# Pairing a minibinder with a strand of Nip7

An exposed protein strand poses a problem in two kinds of chemistry. Its backbone offers hydrogen bonds to a suitably aligned partner, while the side chains around it form a mixed surface of nonpolar and charged groups. Here the strand belongs to the 60S ribosome subunit biogenesis protein Nip7 of Schizosaccharomyces pombe. All structures and binding changes below are computed from models of the interface, and none is measured.

Target sequence: MRPLTHEETKTFFEKLAQYIGKNITHLIDRPDDPHCFRLQKDRVYYVSERAMKMATSVARQNLMSLGICFGKFTKTNKFRLHITALDYIAQYARYKIWVKSNGEMPFLYGNHVLKAHVGRITDDTPQHQGVVIYSMNDTPLGFGVTARSTLELRRLEPTAIVAFHQADVGEYLRDEDTLF

Starting binder sequence: GIVVRMKITKKRGDWYLIVQIYKELKSGRKRPIAYLKVKAPTKRGILRARRILKKAIKEFLAQ

Co-folded model of the target and the binder:
């Protein structure tokens, strides 16, 4: 594992900021529990100093990954967030969509969020904005990117896409081996 | 409460240990604390890694 370069950091933070904005500082500035971002192959991990000390008990060549995977760089040098980042993203995201009970399973199976599925949306949510997808009981289900702004929703047909699916908690069951 | 999950798998002649340490919330949500993945070429090697990590995790959780 190594530190990110300046260019890698910029690309990663731009993607993360699409969801949590300036609240990135809360992940970087943790004086009581120091953390850092590290790159292993194409994946970015969020690692506490305590976890790094624990991992020294294992030979370095045998350690494949350490920390919470936030996602990976693509072949085109863009960054894609993974579901394993959800807890941190949900703590700090400004923009949210709550889906009705009949919209939960479609989203958890990887489908986009439709107008008919929306129970609530944050005021003034822009188009192309990172959002956390919640159940109506405030359980985070995953995250996505808006296809439409809050102002546009009233005019949409029930089958219109409101947010594109990016990641969901069902991935812990389907793709467990690829998340770590 | 805090949960430690360990899983050993074999893939293409190599052995893997996946460790997940997380807090399970009342809602059923998992709040990650520390995840790691270890590789070894033999079953004996991965079982040794599991033994070493069990001890290290116990110390980690005790602070």
């Amino acid at each position: 594992m190594r530190p990110l370069t300046h260019e890698e950091t910029k690309t990663f933070f731009e993607k993360l900021a699409q969801y949590i904005g300036k609240n990135i500082t809360h992940l970087i500035d943790r004086p009581d529990d120091p953390h850092c971002f590290r790159l292993q192959k194409d994946r970015v991990y969020y690692v506490s100093e305590r976890a790094m000390k624990m991992a020294t008990s294992v030979a370095r060549q045998n350690l494949m990954s350490l920390g919470i995977c936030f996602g990976k760089f693509t072949k085109t040098n863009k960054f894609r967030l993974h579901i394993t980042a959800l807890d941190y993203i949900a703590q700090y995201a400004r923009y949210k969509i709550w889906v009705k009970s009949n919209g939960e399973m479609p989203f958890l199976y990887g489908n986009h969020v439709l107008k008919a599925h929306v129970g609530r949306i944050t005021d003034d949510t822009p188009q192309h904005q990172g959002v956390v997808i919640y159940s109506m009981n405030d359980t985070p289900l995953g995250f996505g990117v808006t296809a439409r702004s809050t102002l546009e929703l009233r005019r949409l047909e029930p089958t219109a896409i409101v947010a594109f699916h990016q990641a969901d908690v069902g991935e812990y069951l389907r793709d467990e081996d690829t998340l770590f | 409460g805090i949960v430690v999950r360990m899983k050993i798998t074999k893939k293409r002649g190599d052995w893997y240990l996946i460790v997940q340490i997380y807090k399970e919330l009342k809602s059923g949500r998992k709040r990650p604390i520390a995840y790691l993945k270890v590789k070894a070429p033999t079953k004996r090697g991965i079982l040794r890694a599991r033994r070493i990590l069990k001890k290290a995790i116990k110390e980690f959780l005790a602070q």

The 63-residue binder lays its third strand along the target, with Y35, K37 and K39 making backbone hydrogen bonds to target G67, S65, M64 and N62. Its helix rests against target R50, M54, S57 and V58, while its R29 and R31 form salt bridges with target D87. Each step makes a variant of the best design so far and is ranked against that design.

## The paired strand and its flanks

Step 1 is R29Y+R31H+K37S+F60Y. Both arginines pair with target D87, K37 lies against target M64, and F60 covers target R50 and M54. The result is a large predicted loss. Hydrogen bonds replace both salt bridges, S37 trades nonpolar contact for hydrogen bonds to target S65, and Y60 keeps the old ring's contacts. Reduced charge pairing and packing may both contribute, but their effects cannot be separated.

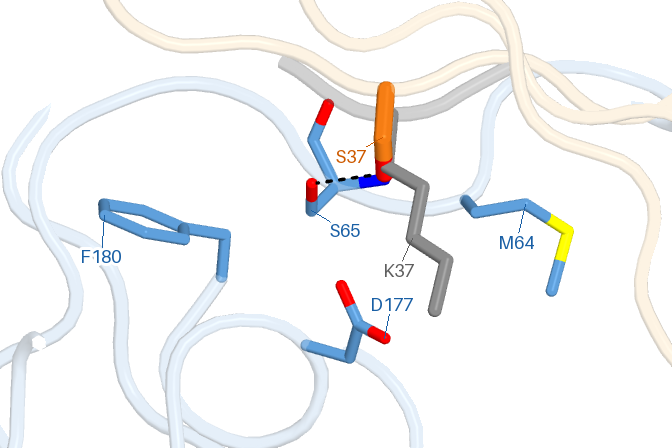
K37S near target M64, S65, D177 and F180, with the old side chain gray, the new one orange and target residues blue. Only one of the repeated predictions is pictured each time, with dashes for its possible hydrogen bonds; the text follows the consensus of the predictions, so the two can differ.

Step 2, R5N, alters a first-strand residue with no steady target contact. Predicted binding is essentially unchanged, and the substitution is not kept. The asparagine also finds no partner, which probably explains the indifference.

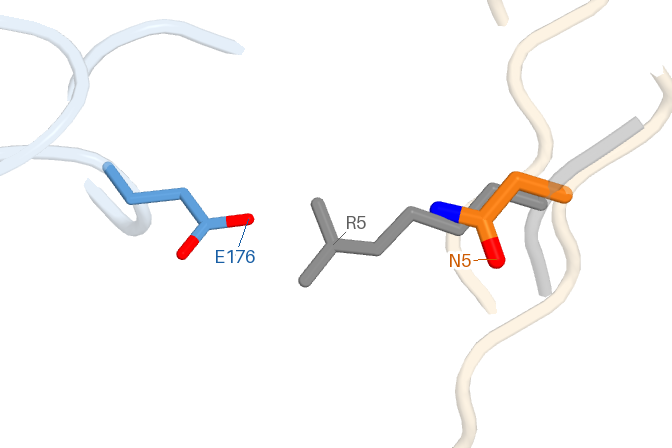
R5N shown with target E176.

Step 3 combines L36M+K39P+L53F+Q63E. L36 contacts target L66, K39 bonds to the backbone of target N62, L53 meets target V58, and Q63 grazes target R50. A large predicted loss follows. The binder shifts, M36 moves against target A55 and L63, and E63 gains a salt bridge to target R50. Proline has no amide hydrogen to donate, and the missing backbone bond at position 39 is one plausible cause.

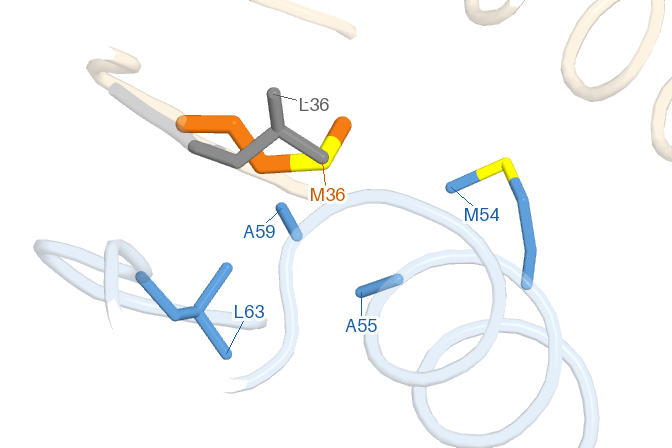
L36M among target M54, A55, A59 and L63, with the old binder laid onto the new pose.

Step 4 makes R5K+Q20I+K39T+F60W. R5 has no regular partner, while Q20 touches target F180, K39 target N62 and M64, and F60 target R50 and M54. This set gives a large predicted loss. T39 preserves the strand pairing and W60 adds target A51, but I20 leaves target F180, I21 leaves target M54, and R29 loses its salt bridge. The bulkier ring may disturb its neighbors, although it is not tested alone.

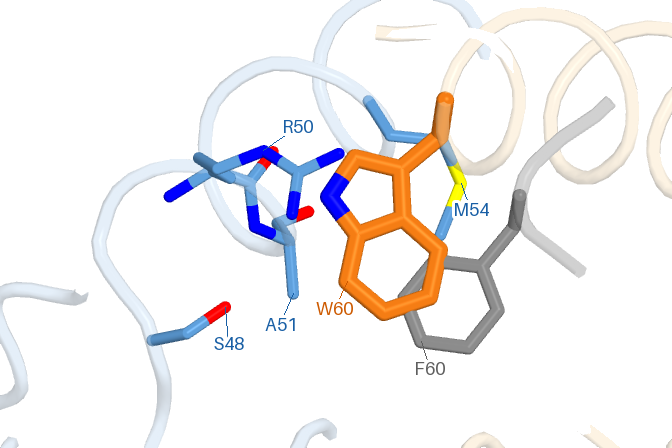
F60W beside target S48, R50, A51 and M54.

In step 5, R31S shortens a side chain that lies against target D87 and pairs with its charge. The outcome is a predicted loss. Serine still hydrogen-bonds to that aspartate, but binder I21, R29 and P32 give up packing contacts. The cost may come from this wider rearrangement.

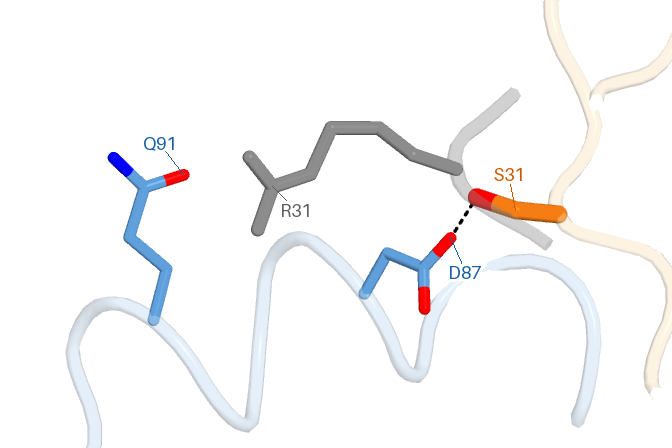
R31S with target D87 and Q91.

Step 6, L36I, exchanges the leucine against target L66 for its isomer. The predicted loss is large. I36 retains that contact, yet I21 separates from target M54, and R29 from target D87 and P140. Isoleucine branches closer to the backbone, which may change how the strand seats even though its hydrophobicity is similar.

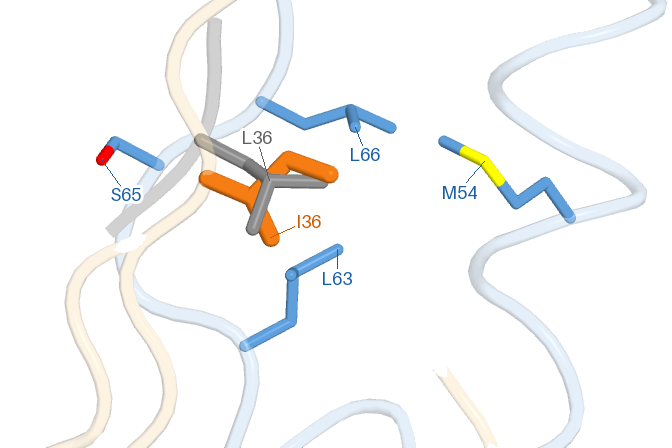
L36I among target M54, L63, S65 and L66.

Step 7 introduces Q20R+A34N+L36V+I52K. Q20 meets target F180, L36 target L66 and I52 target S57, while A34 lightly brushes target A51, M54 and I68. Together they produce a predicted loss. R20 pairs with target E176 and N34 bonds to the backbone of target G67, but V36 makes only glancing contacts. Valine is short and branches like isoleucine, so a poor fit here would agree with step 6.

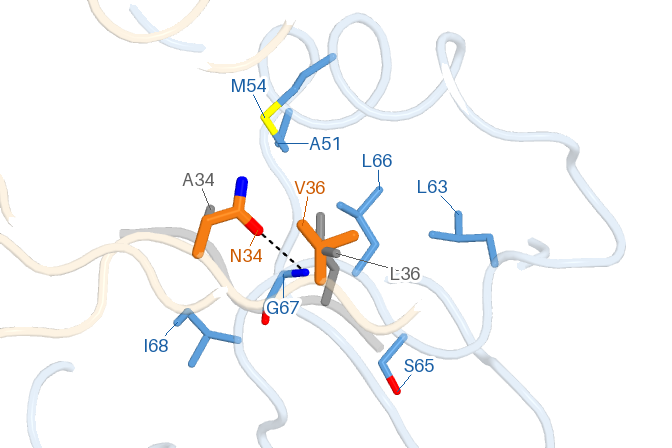
L36V and A34N near target A51, M54, L63, L66, G67 and I68.

## Around the target's acidic side chains

Step 8, still made on the starting design, is Q20R+R31M+K37L+F60Y. In order, the old residues contact target F180, D87, M64, and R50 with M54. There is no appreciable predicted gain or loss, so the start is retained. R20 pairs with target E176, M31 spreads across target D87, Y88 and Q91, L37 keeps the strand contacts, and Y60 adds target A51. Position 31 can apparently do without its charge, though the other substitutions could mask a cost.

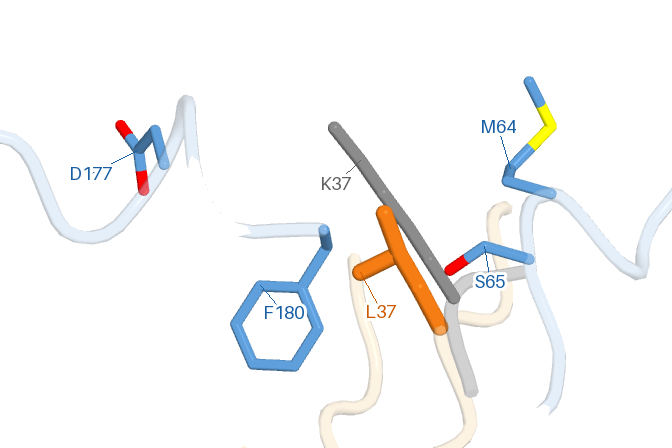
K37L beside target M64, S65, D177 and F180.

Step 9, R31G, removes the side chain that lies against target D87 altogether. The prediction stays about level, and glycine is not adopted. G31 has no steady contact and R29 also loses its salt bridge, while K30 gains a backbone hydrogen bond to target D87 and K37 reaches target D177 and F180. These contacts may compensate. The missing arginine alone therefore seems insufficient to explain the serine result.

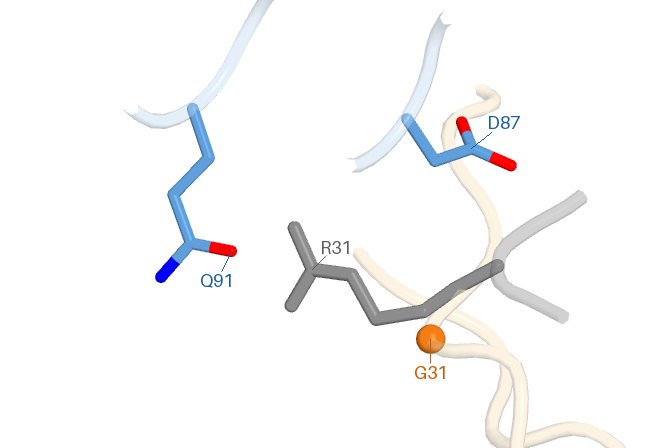
R31G with target D87 and Q91.

Step 10 applies R5K+Q20W+R29N+Y35H. R5 lacks a steady contact, Q20 and Y35 both touch target F180, Y35 also meets target I68 and G67, and R29 engages target D87 and P140. The variant shows a large predicted loss. H35 keeps its backbone bond but leaves target I68, both salt bridges to target D87 vanish, and V38 parts from target V58. Loosening at several points along the strand is a likely reason.

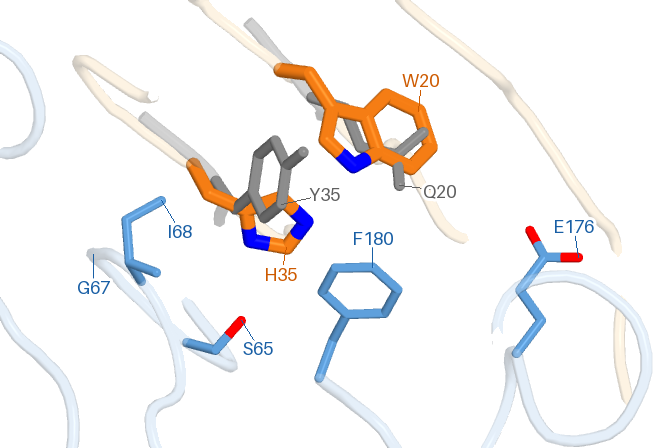
Y35H and Q20W near target S65, G67, I68, E176 and F180.

## The two ends of the binder's third strand

In step 11, K39W replaces the lysine that bonds to the backbone of target N62 and leans on target M64. A slight predicted gain makes this the best design so far. Tryptophan preserves both interactions and adds packing and further backbone hydrogen bonding with target N62. Its broad ring probably covers this end of the paired strands more fully.

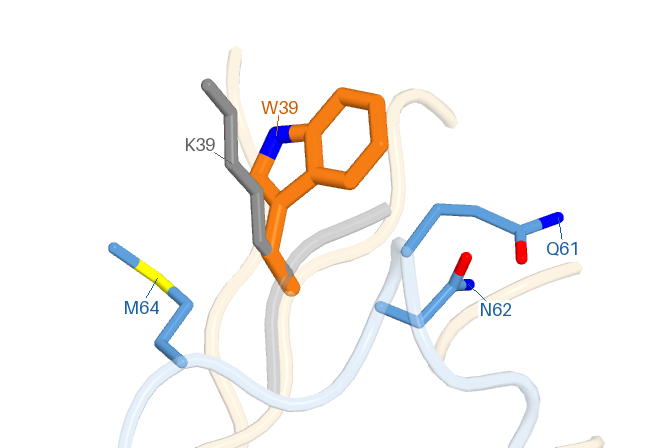
K39W beside target Q61, N62 and M64.

Step 12 adds I33W to the W39 design, at a position that only skims target I68. It brings a large predicted loss. The ring reaches target S48 and A51 and hydrogen-bonds to target D33. Meanwhile, binder K23 pairs with that aspartate but approaches the like charge of target R30, and binder I18 and Q20 leave target F180. Accommodating the ring may cost more than its contacts return.

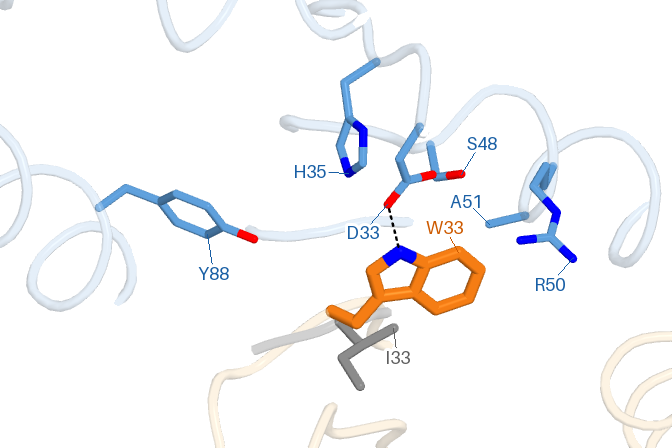
Binder I33W among target D33, H35, S48, R50, A51 and Y88.

Step 13, W39A, cuts the ring lying over target N62 and M64 back to a methyl group. This is a predicted loss, so W39 stays. Alanine keeps the strand pairing and touches target M64 but no longer covers target N62, and the distant R31 loses its hold on target D87. The comparison suggests that the side chain at position 39 contributes beyond its backbone bond.

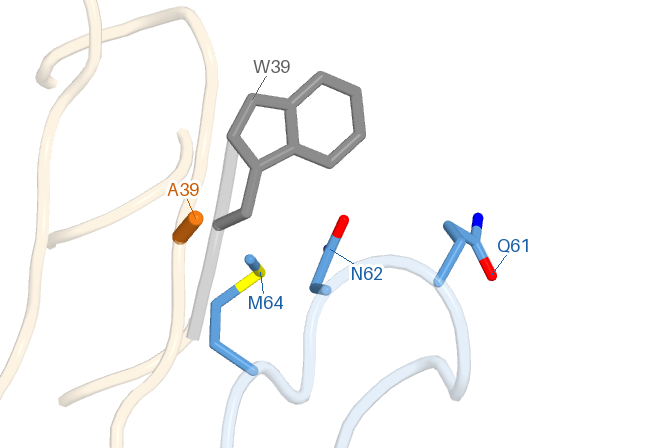
W39A beside target Q61, N62 and M64.

Step 14 makes P32L, where proline sits against target I68 and D87. The substitution yields a predicted gain and is carried forward with W39. Leucine remains against target I68, and its backbone now hydrogen-bonds to target Y88. Binder R31 reaches target Y88 and Q91, and A56 meets target M54. Opening the proline ring frees an amide hydrogen and relaxes the backbone, which may let this segment settle more closely.

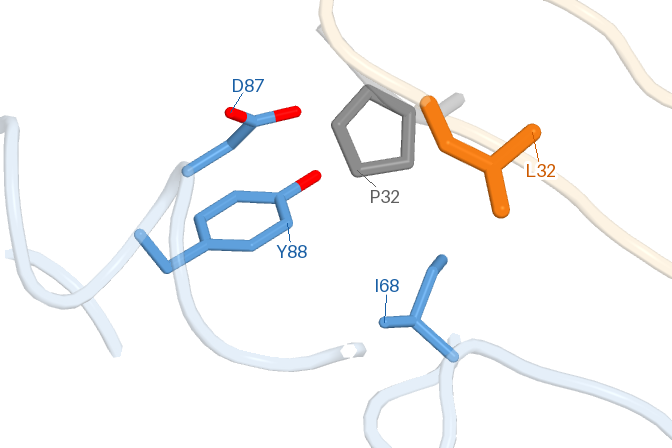
P32L with target I68, D87 and Y88.

## The helix face and the adjoining strand

Step 15 is R31M+W39R+A49L+F60Y. R31 contacts target D87, Y88 and Q91, and W39 covers target N62 and M64. On the helix, A49 has no steady partner and F60 lies across target R50, A51 and M54. The set earns a slight predicted gain, and all four substitutions enter the best design so far. L49 now reaches target V58 and N62, M31 stays against target D87 and Y88, R39 maintains the strand pairing, and Y60 keeps the ring's contacts. Added nonpolar contact from L49 is a reasonable explanation, but no variant isolates it.

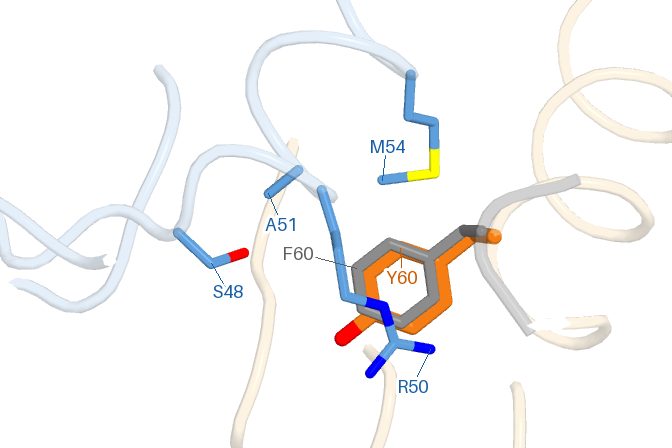
F60Y beside target S48, R50, A51 and M54.

Step 16 combines A34N+Y35L+R39K+I57V. A34 lies at the fringe of target A51 and I68, and I57 at that of target M54. Y35 and R39 pair with the target backbone and touch target F180 and M64, respectively. The combination registers a predicted loss. The strand pairing survives and N34 bonds to target S48, but Y60 withdraws from target A51 and M54, and L32 loses its bond to target Y88. The new polar contact apparently fails to offset these changes.

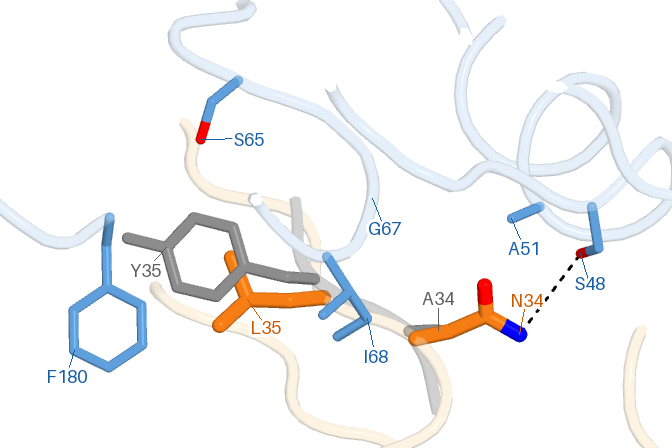
Y35L and A34N near target S48, A51, S65, G67, I68 and F180.

Step 17, A34V, enlarges the same alanine near target A51 and I68. The predicted effect is neutral, and alanine is retained. Valine makes firmer contact with target A51, while I21 leaves target M54, L36 leaves target L63, and L32 loses its bond to target Y88. These changes may roughly cancel.

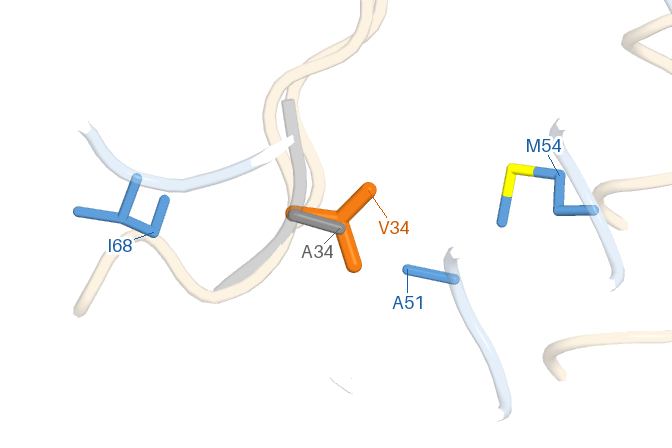
A34V with target A51, M54 and I68.

## The interface as a whole

The best design overall comes from step 15 and carries R31M+P32L+K39R+A49L+F60Y. It shows a large predicted gain over the start, and its interface is modelled with confidence.

Final binder sequence: GIVVRMKITKKRGDWYLIVQIYKELKSGRKMLIAYLKVRAPTKRGILRLRRILKKAIKEYLAQ

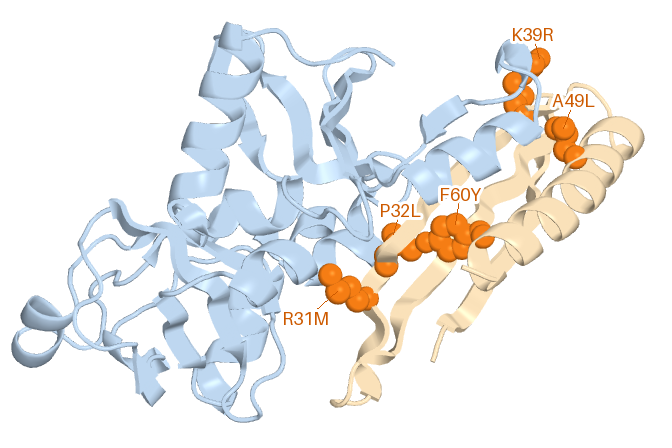
The final complex, with the target pale blue, the binder pale orange and side chains that differ from the start as orange spheres.

The predictions favor a binder whose positions 35, 37 and 39 pair with the target backbone from N62 to G67. They prefer leucine at 36, against target L63 and L66, and leucine over proline at 32, beside target I68 and Y88. A large side chain such as tryptophan or arginine suits position 39. Near target D87, the best design keeps R29, while position 31 accepts uncharged methionine. On the helix, the favored design places aliphatic residues at 49, 52 and 53 around target S57 and V58, and an aromatic ring at 60 over target R50, A51 and M54.

The single substitutions argue against isoleucine at 36, tryptophan at 33, serine at 31 and alanine at 39. With less certainty, the combined ones caution against proline at 39, asparagine at 34, and replacing R29 or Y35. In general, the predictions favor added contact that leaves the strand pairing and the neighboring packing on target M54 intact.